# Mutational analysis of a minibinder against a nucleotidyltransferase family protein

Target, a nucleotidyltransferase family protein from Gammaproteobacteria: MINSDYLNRCIASLIKAYELLTQQNKDEVLHDVYRSASIKEFELILEQSGKLLKKAIQPYFSDNLALDRLFFKDIFRYGHKFGLLNEDETKRWLAYRDSRNQTAHNYGEKLAQKTISLVPEFIIDSQNLVKNIEKLNATK

Starting binder, 76 residues: QSAAQREALLSFLKKMSKKELRRFAKRFLRRYFGEDGGEGDEDFDEDFEDDDDDDDDDEEDDEEVFEFIRKLLSLV

The two are predicted to dock like this:
């Protein structure tokens, strides 16, 4: 059983933070706060999605050492190979990883806004990934 | 309403690590509530002023975080 409860809560939190962000004037402190909240949830969801997907693909690996050596992007490529993601979703997940790496090392407003522009589609992709992982729990 | 905004804000603050919260509070207090006239403290934009992990400074940093939270909650 793959536990998706925390990931689902993070997705709900991102949806709320993003809604509040869109209600703020860009020059207001609350705009910056909800932008930062959205980026934090994006980072947490990305991390959790990789962890859960890694668990979901684990049955296809005979050697846990090989599974443990996979980088984040490899996990998502295998997710595609095993039917948990389509090609377009996979490309977007790889791009989400690149965006998070940039914001993790750079605190600039330009990079933060680039990540924010990804959020609406990221929410959909995250919900779809969770649904596919939860289907695996039901079939087992 | 402000109750939903407050709840969302508090939930976010709980998810940040102690170091993330200190950095966030320091940046936002200086930018929006500027106490000291050092606008353009540009060298302090570095991500890695990572000092250490000790401790008397932690109490001052915690007070700064608390001040930030108070000011944010007064806005919602």
């Amino acid at each position: 059983m793959i536990n998706s409860d925390y990931l689902n809560r993070c997705i709900a939190s991102l949806i709320k933070a993003y809604e509040l962000l869109t209600q703020q004037n860009k020059d207001e402190v609350l705009h910056d706060v909800y932008r930062s909240a959205s980026i934090k949830e994006f980072e947490l969801i990305l991390e959790q999605s990789g962890k859960l997907l890694k668990k979901a693909i684990q049955p296809y690996f005979s050697d846990n050492l090989a599974l443990d050596r996979l980088f984040f992007k490899d996990i998502f490529r295998y997710g595609h190979k095993f039917g948990l993601l389509n090609e377009d979703e996979t490309k977007r997940w790889l791009a989400y990883r690149d965006s998070r790496n940039q914001t993790a090392h750079n605190y600039g407003e330009k990079l933060a806004q680039k990540t924010i522009s990804l959020v609406p589609e990221f929410i959909i992709d995250s919900q779809n990934l969770v649904k596919n992982i939860e289907k695996l729990n039901a079939t087992k | 309403q402000s109750a939903a905004q407050r709840e969302a804000l508090l939930s976010f603050l709980k998810k940040m690590s102690k170091k993330e919260l200190r950095r966030f509070a320091k940046r936002f207090l200086r930018r929006y509530f500027g106490e000291d006239g050092g606008e353009g403290d540009e060298d302090f934009d570095e991500d890695f002023e990572d000092d250490d992990d000790d401790d008397d400074d932690d109490e001052e940093d915690d007070e700064e975080v608390f001040e930030f939270i108070r000011k944010l909650l007064s806005l919602v």

The site was a largely helical surface with nonpolar residues, including target Leu20, Val29, Leu30, Val33 and Ala37, among charged ones such as target Asp32, Lys40 and Glu41. The starting binder met it mainly through helices 1, 2 and 4. Below, target residues are always labelled as such; all others belong to the binder.

All structures, and every judgment of whether a mutation strengthened, weakened or maintained binding, came from computation rather than measurement. Each variant was built from and compared with the baseline, the best design up to that point.

## 1. Lysine in place of Met16 and arginine in place of Tyr32

Predicted binding by the Lys16/Arg32 variant fell far short of the baseline's. Tyr32, in helix 2, had rested against target Val29 and Asp32 and hydrogen-bonded to the latter, while loop residue Met16 only grazed target Lys40. The variant had no reliable placement on the target. Loss of the tyrosine contacts was a plausible cause, but the two effects could not be separated.

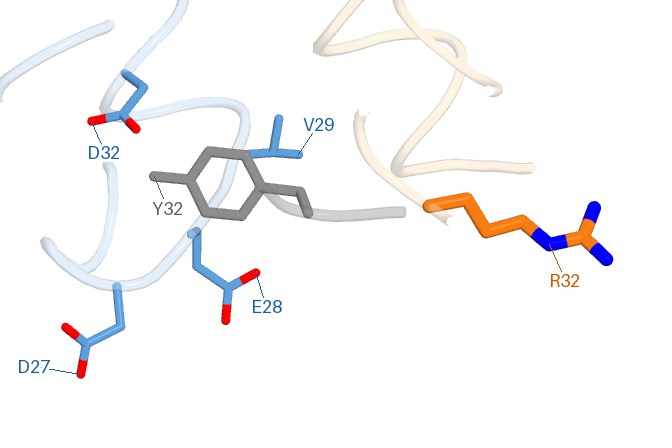
Arginine (orange) in place of Tyr32 (gray), overlaid on the earlier pose, with target Glu28, Val29 and Asp32 (blue). Throughout, dashed lines are the polar contacts of just the one model drawn; some don't hold up in repeat predictions, and the text doesn't count them.

## 2. Glycine in place of Asp47 and proline in place of Leu72

With Gly47 and Pro72, the modelled complex seemed far more loosely bound. Leu72, in helix 4, had contacted target Val33, and Asp47, in helix 3, had brushed target Asn106 and Tyr107. No dependable binding mode emerged. Both new residues tend to destabilize helices, so either may have disturbed the fold.

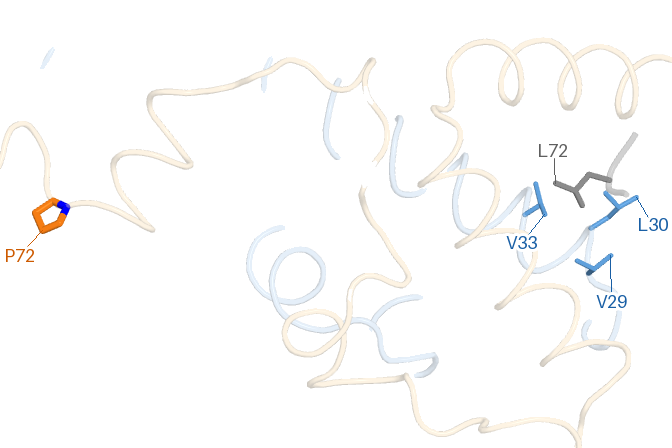
Proline in place of Leu72, overlaid on the earlier pose, with target Val29, Leu30 and Val33.

## 3. Proline in place of Lys15 and histidine in place of Leu72

Pro15 with His72 amounted to a large downgrade in predicted binding. Lys15, in helix 1, had formed a salt bridge with target Glu41, hydrogen-bonded to target Ser13 and lain against target Leu44. Proline could not supply those polar interactions, and histidine made position 72 more polar. Either might have contributed, though the new contacts were uncertain.

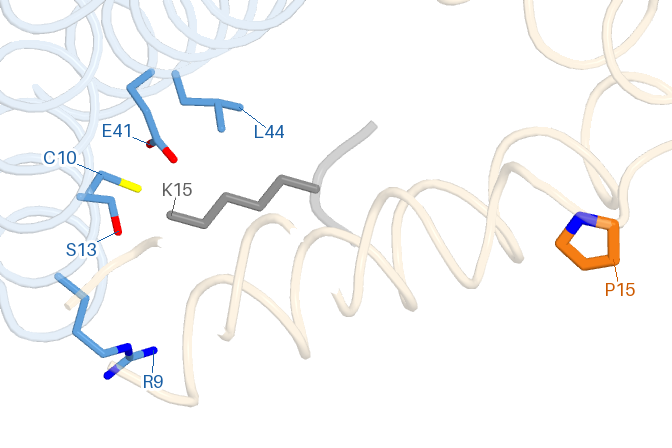
Proline in place of Lys15, overlaid on the earlier pose, with target Ser13, Glu41 and Leu44.

## 4. Alanine in place of Phe12

The Ala12 variant was predicted to bind much worse. In helix 1, the Phe12 ring had spanned target Val33, Ser36, Ala37 and Lys40, and without it the binder could not be placed with confidence. A methyl group was probably too small to cover this surface.

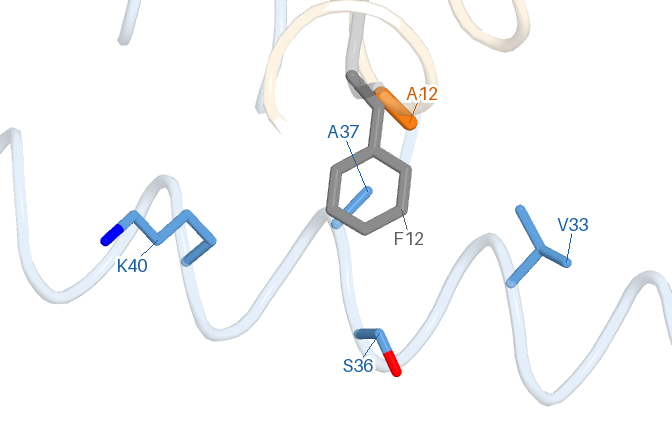
Alanine in place of Phe12, with target Val33, Ser36, Ala37 and Lys40.

## 5. Isoleucine in place of both Phe12 and Glu20

On introducing Ile12 and Ile20, computed binding went down. The mutations removed the aromatic ring and the salt bridge from Glu20, in helix 2, to target Lys40, and left the bound geometry unclear. Isoleucine may have been a poor substitute for a flat ring, although its effect was not isolated.

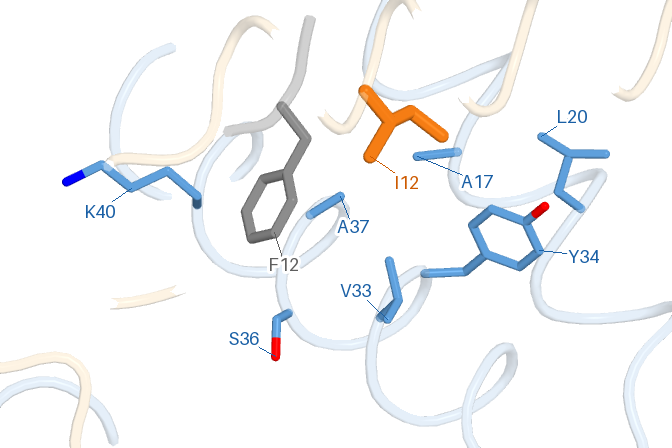
Isoleucine in place of Phe12, with target Val33, Tyr34, Ser36, Ala37 and Lys40.

## 6. Phenylalanine in place of Leu72

By the model's reckoning, the Phe72 variant was a weaker binder than the baseline. Leucine had sat against target Val33, whereas phenylalanine yielded no trustworthy arrangement. As both are nonpolar, size or shape appeared to matter here.

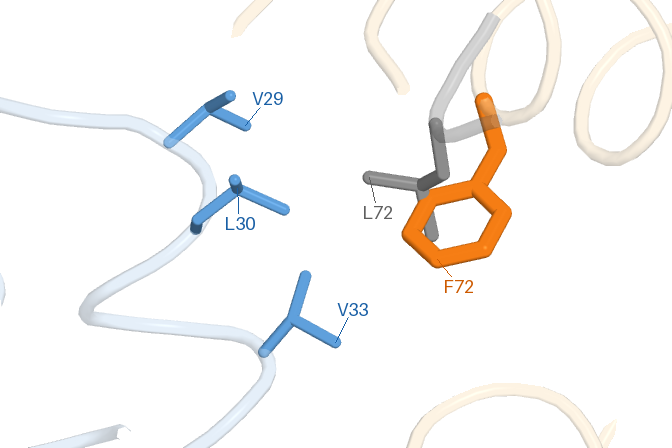
Phenylalanine in place of Leu72, with target Val29, Leu30 and Val33.

## 7. Methionine in place of Phe28

Predicted binding by the Met28 variant far surpassed that of the baseline. In helix 2, phenylalanine had contacted target Asp32 and Val33; methionine kept only the former. Elsewhere, Gln5 gained a backbone hydrogen bond with target Tyr34, and Tyr32 reached target Glu28. The slimmer, flexible side chain may have let the whole binder settle better. This variant became the baseline.

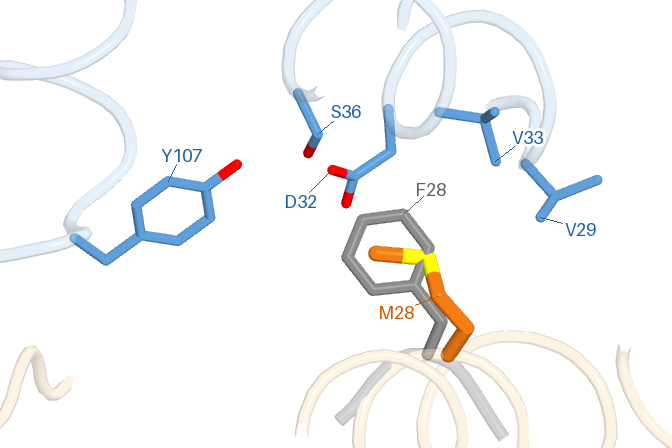
Methionine in place of Phe28, with target Val29, Asp32, Val33 and Ser36.

## 8. Leucine in place of Ala4

With Leu4, the modelled complex seemed about as tightly bound. Alanine, early in helix 1, had skimmed target Lys16 and Leu20, and leucine merely skimmed the latter. The extra bulk found no firm contact and was not retained.

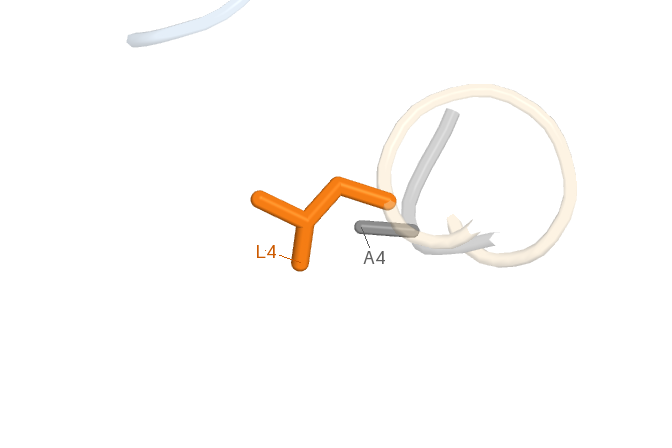
Leucine in place of Ala4, with no target residue near enough to draw.

## 9. Leucine in place of Glu49

Leu49 was essentially neutral for predicted binding. Neither side chain at this loop position engaged the target consistently, and Glu49 was kept.

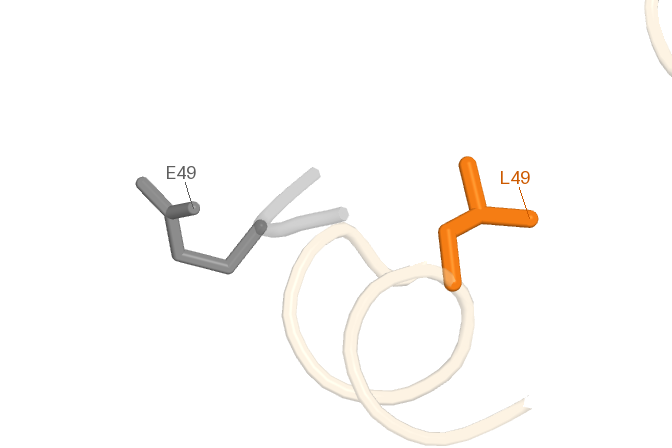
Leucine in place of Glu49, with the old binder overlaid on the new pose and no target residue in range.

## 10. Valine in place of Ala8 and aspartate in place of Phe44

The Val8/Asp44 variant was predicted to bind better. In helix 1, alanine had scarcely reached target Lys16, Leu20 and Tyr34, whereas valine nestled against these and target Ala17. Position 44, in helix 3, had no lasting contact before or after. Gln5 gained packing with target Tyr34 and Lys15 with target Lys40, while Phe12 lost target Val33 and Leu72 lost target Val29. Better filling by valine was the likelier explanation, but neither mutation was tested alone. Both were carried forward.

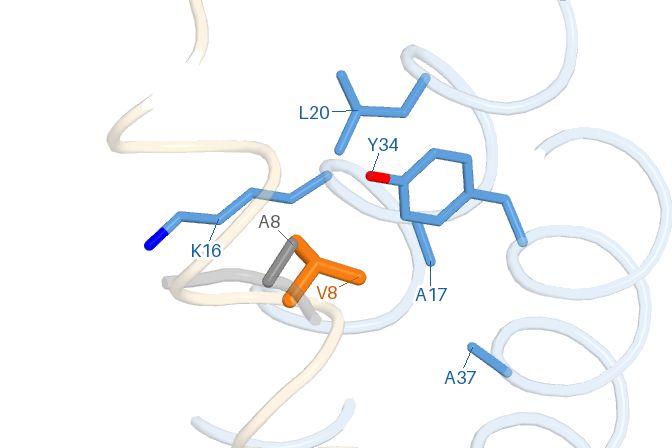
Valine in place of Ala8, with target Lys16, Ala17, Leu20 and Tyr34.

## 11. Phenylalanine in place of Lys15

For Phe15, computed binding dropped sharply. The ring still lay against target Glu41 and Leu44, but the salt bridge to target Glu41 and the contact with target Lys40 disappeared. Arg27 also lost its salt bridge to target Asp32. Nonpolar contact apparently could not replace the positive charge.

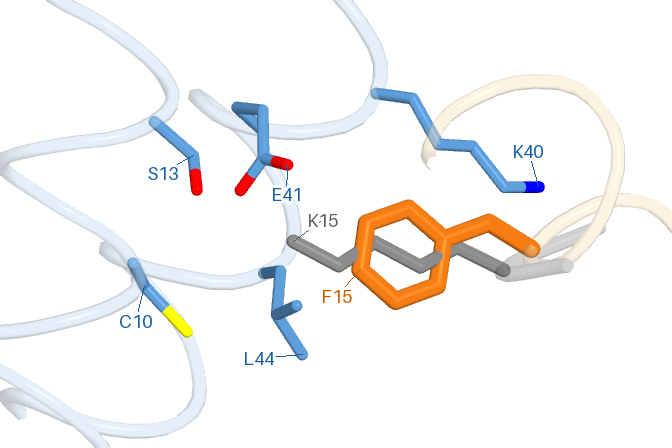
Phenylalanine in place of Lys15, with target Lys40, Glu41 and Leu44.

## 12. Lysine in place of Asp50

The model rated the Lys50 variant roughly as good a binder as the baseline. This loop position made no persistent target contact with either charge, and Asp50 stayed.

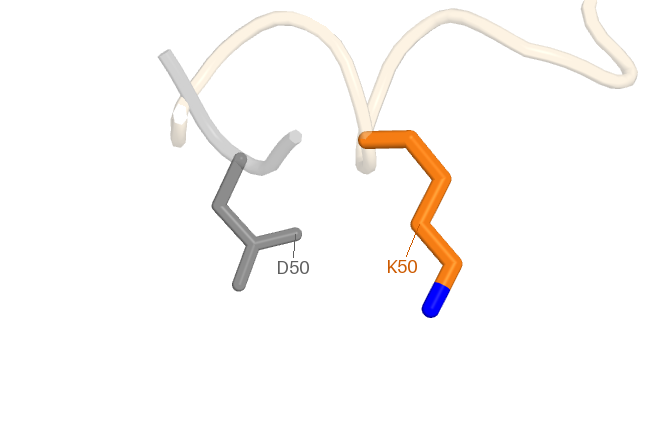
Lysine in place of Asp50, with no target residue close enough to show.

## 13. Glutamine in place of Phe12 and methionine in place of Tyr32

Predicted binding by the Gln12/Met32 variant trailed the baseline's by a wide margin. Phe12 had covered target Ser36, Ala37 and Lys40, while Tyr32 had met target Glu28, Val29 and Asp32, hydrogen-bonding to the last. Without both rings, no well-defined complex was obtained; each mutation's share remained unknown.

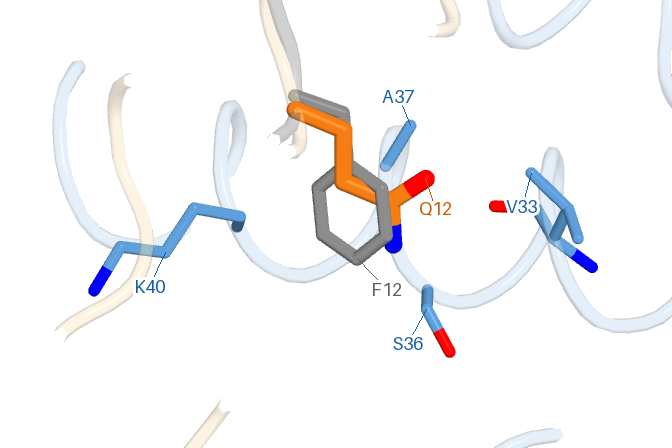
Glutamine in place of Phe12, with target Val33, Ser36, Ala37 and Lys40.

## 14. Glutamine in place of Met16 and isoleucine in place of Tyr32

With Gln16 and Ile32, the modelled complex appeared much more loosely bound. Position 16 still only grazed target Lys40. Isoleucine retained target Val29 but lost target Glu28 and Asp32, including the hydrogen bond, and the salt bridge from Arg27 to target Asp32 also broke. These changes implicated position 32 without isolating it.

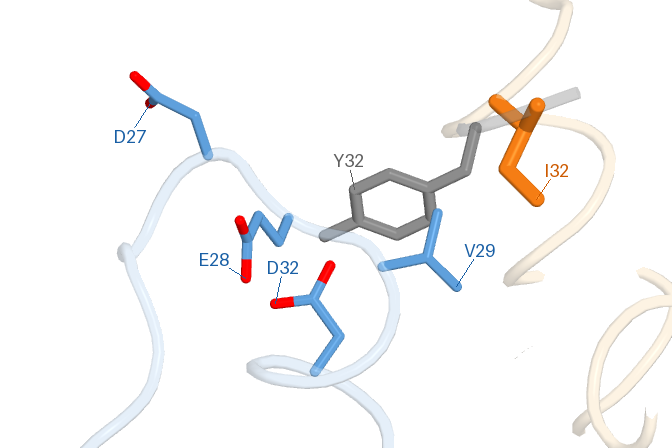
Isoleucine in place of Tyr32, with target Glu28, Val29 and Asp32.

## 15. Aspartate in place of Glu20

Asp20 counted as a neutral mutation for predicted binding. Glutamate had paired with target Lys40 while lying near the like-charged target Glu43; the shorter aspartate engaged neither steadily. The lost attraction may have been offset by reduced repulsion or by new contacts, such as Leu75 with target Leu30. The baseline was unchanged.

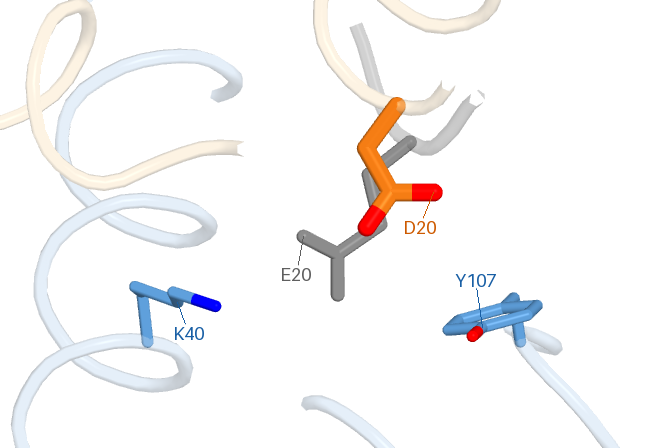
Aspartate in place of Glu20, with target Lys40 and Tyr107.

## 16. Isoleucine in place of Leu9

The Ile9 variant was expected to bind the target better. In helix 1, leucine had made only glancing contact with target Val33, whereas isoleucine pressed against target Tyr34. Gln5 exchanged packing for a hydrogen bond with that tyrosine, Phe12 regained target Val33, and Leu75 reached target Val29. Branching nearer the backbone may have fitted this surface better. Ile9 entered the baseline.

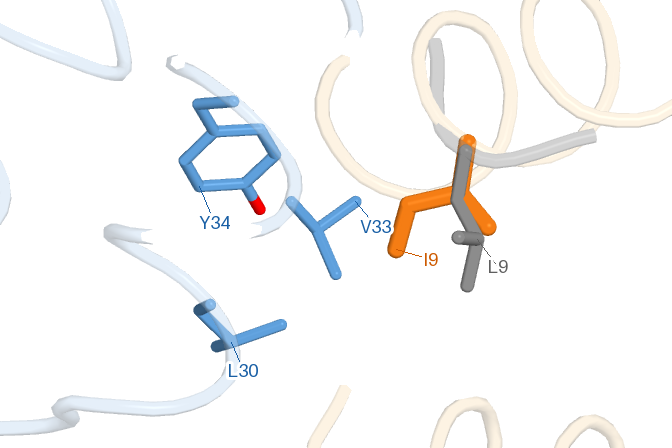
Isoleucine in place of Leu9, with target Leu30, Val33 and Tyr34.

## 17. Leucine in place of Glu46

For Leu46, computed binding stayed about level. Neither residue at this helix 3 position held a stable target contact, and the mutation was not kept.

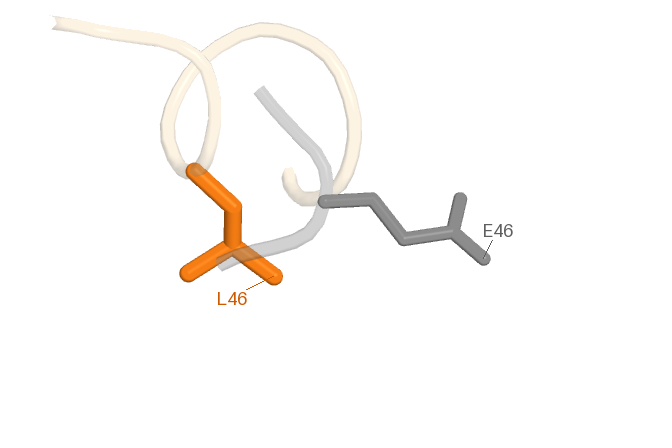
Leucine in place of Glu46, with the old binder overlaid on the new pose and no target residue in range.

## Final design and preferences of the site

The best design combined Val8, Ile9, Met28 and Asp44. It had a confidently modelled interface and was predicted to bind far better than the starting binder.

Final sequence: QSAAQREVILSFLKKMSKKELRRFAKRMLRRYFGEDGGEGDEDDDEDFEDDDDDDDDDEEDDEEVFEFIRKLLSLV

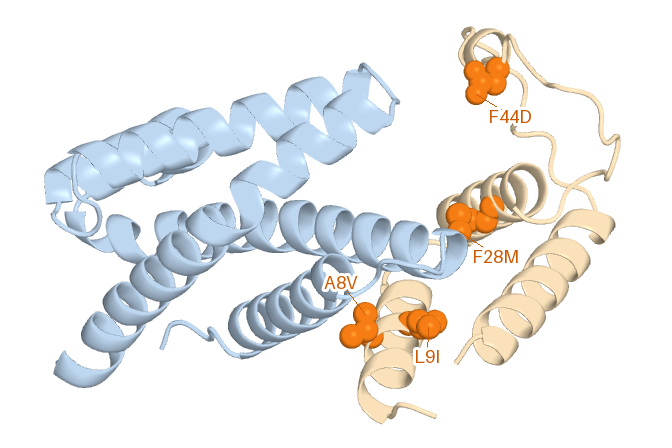
The final complex, with the target pale blue, the binder pale orange and side chains differing from the start as orange spheres.

The predictions favored closely fitted nonpolar contacts supported by specific polar ones. On helix 1, this meant a broad ring at position 12 over target Val33, Ser36, Ala37 and Lys40, lysine at 15 paired with target Glu41, and β-branched residues against target Tyr34: isoleucine at 9 and probably valine at 8. On helix 2, flexible methionine was preferred to phenylalanine at 28, and tyrosine at 32, hydrogen-bonded to target Asp32, appeared important, though only double mutations tested it. On helix 4, leucine suited position 72 against target Val33.

The predictions disfavored removing the ring at 12 or the charge at 15, placing phenylalanine at 28 or 72, and variants with proline in an interface helix. Shortening Glu20, enlarging Ala4 or changing the non-contacting positions 46, 49 and 50 made little computed difference.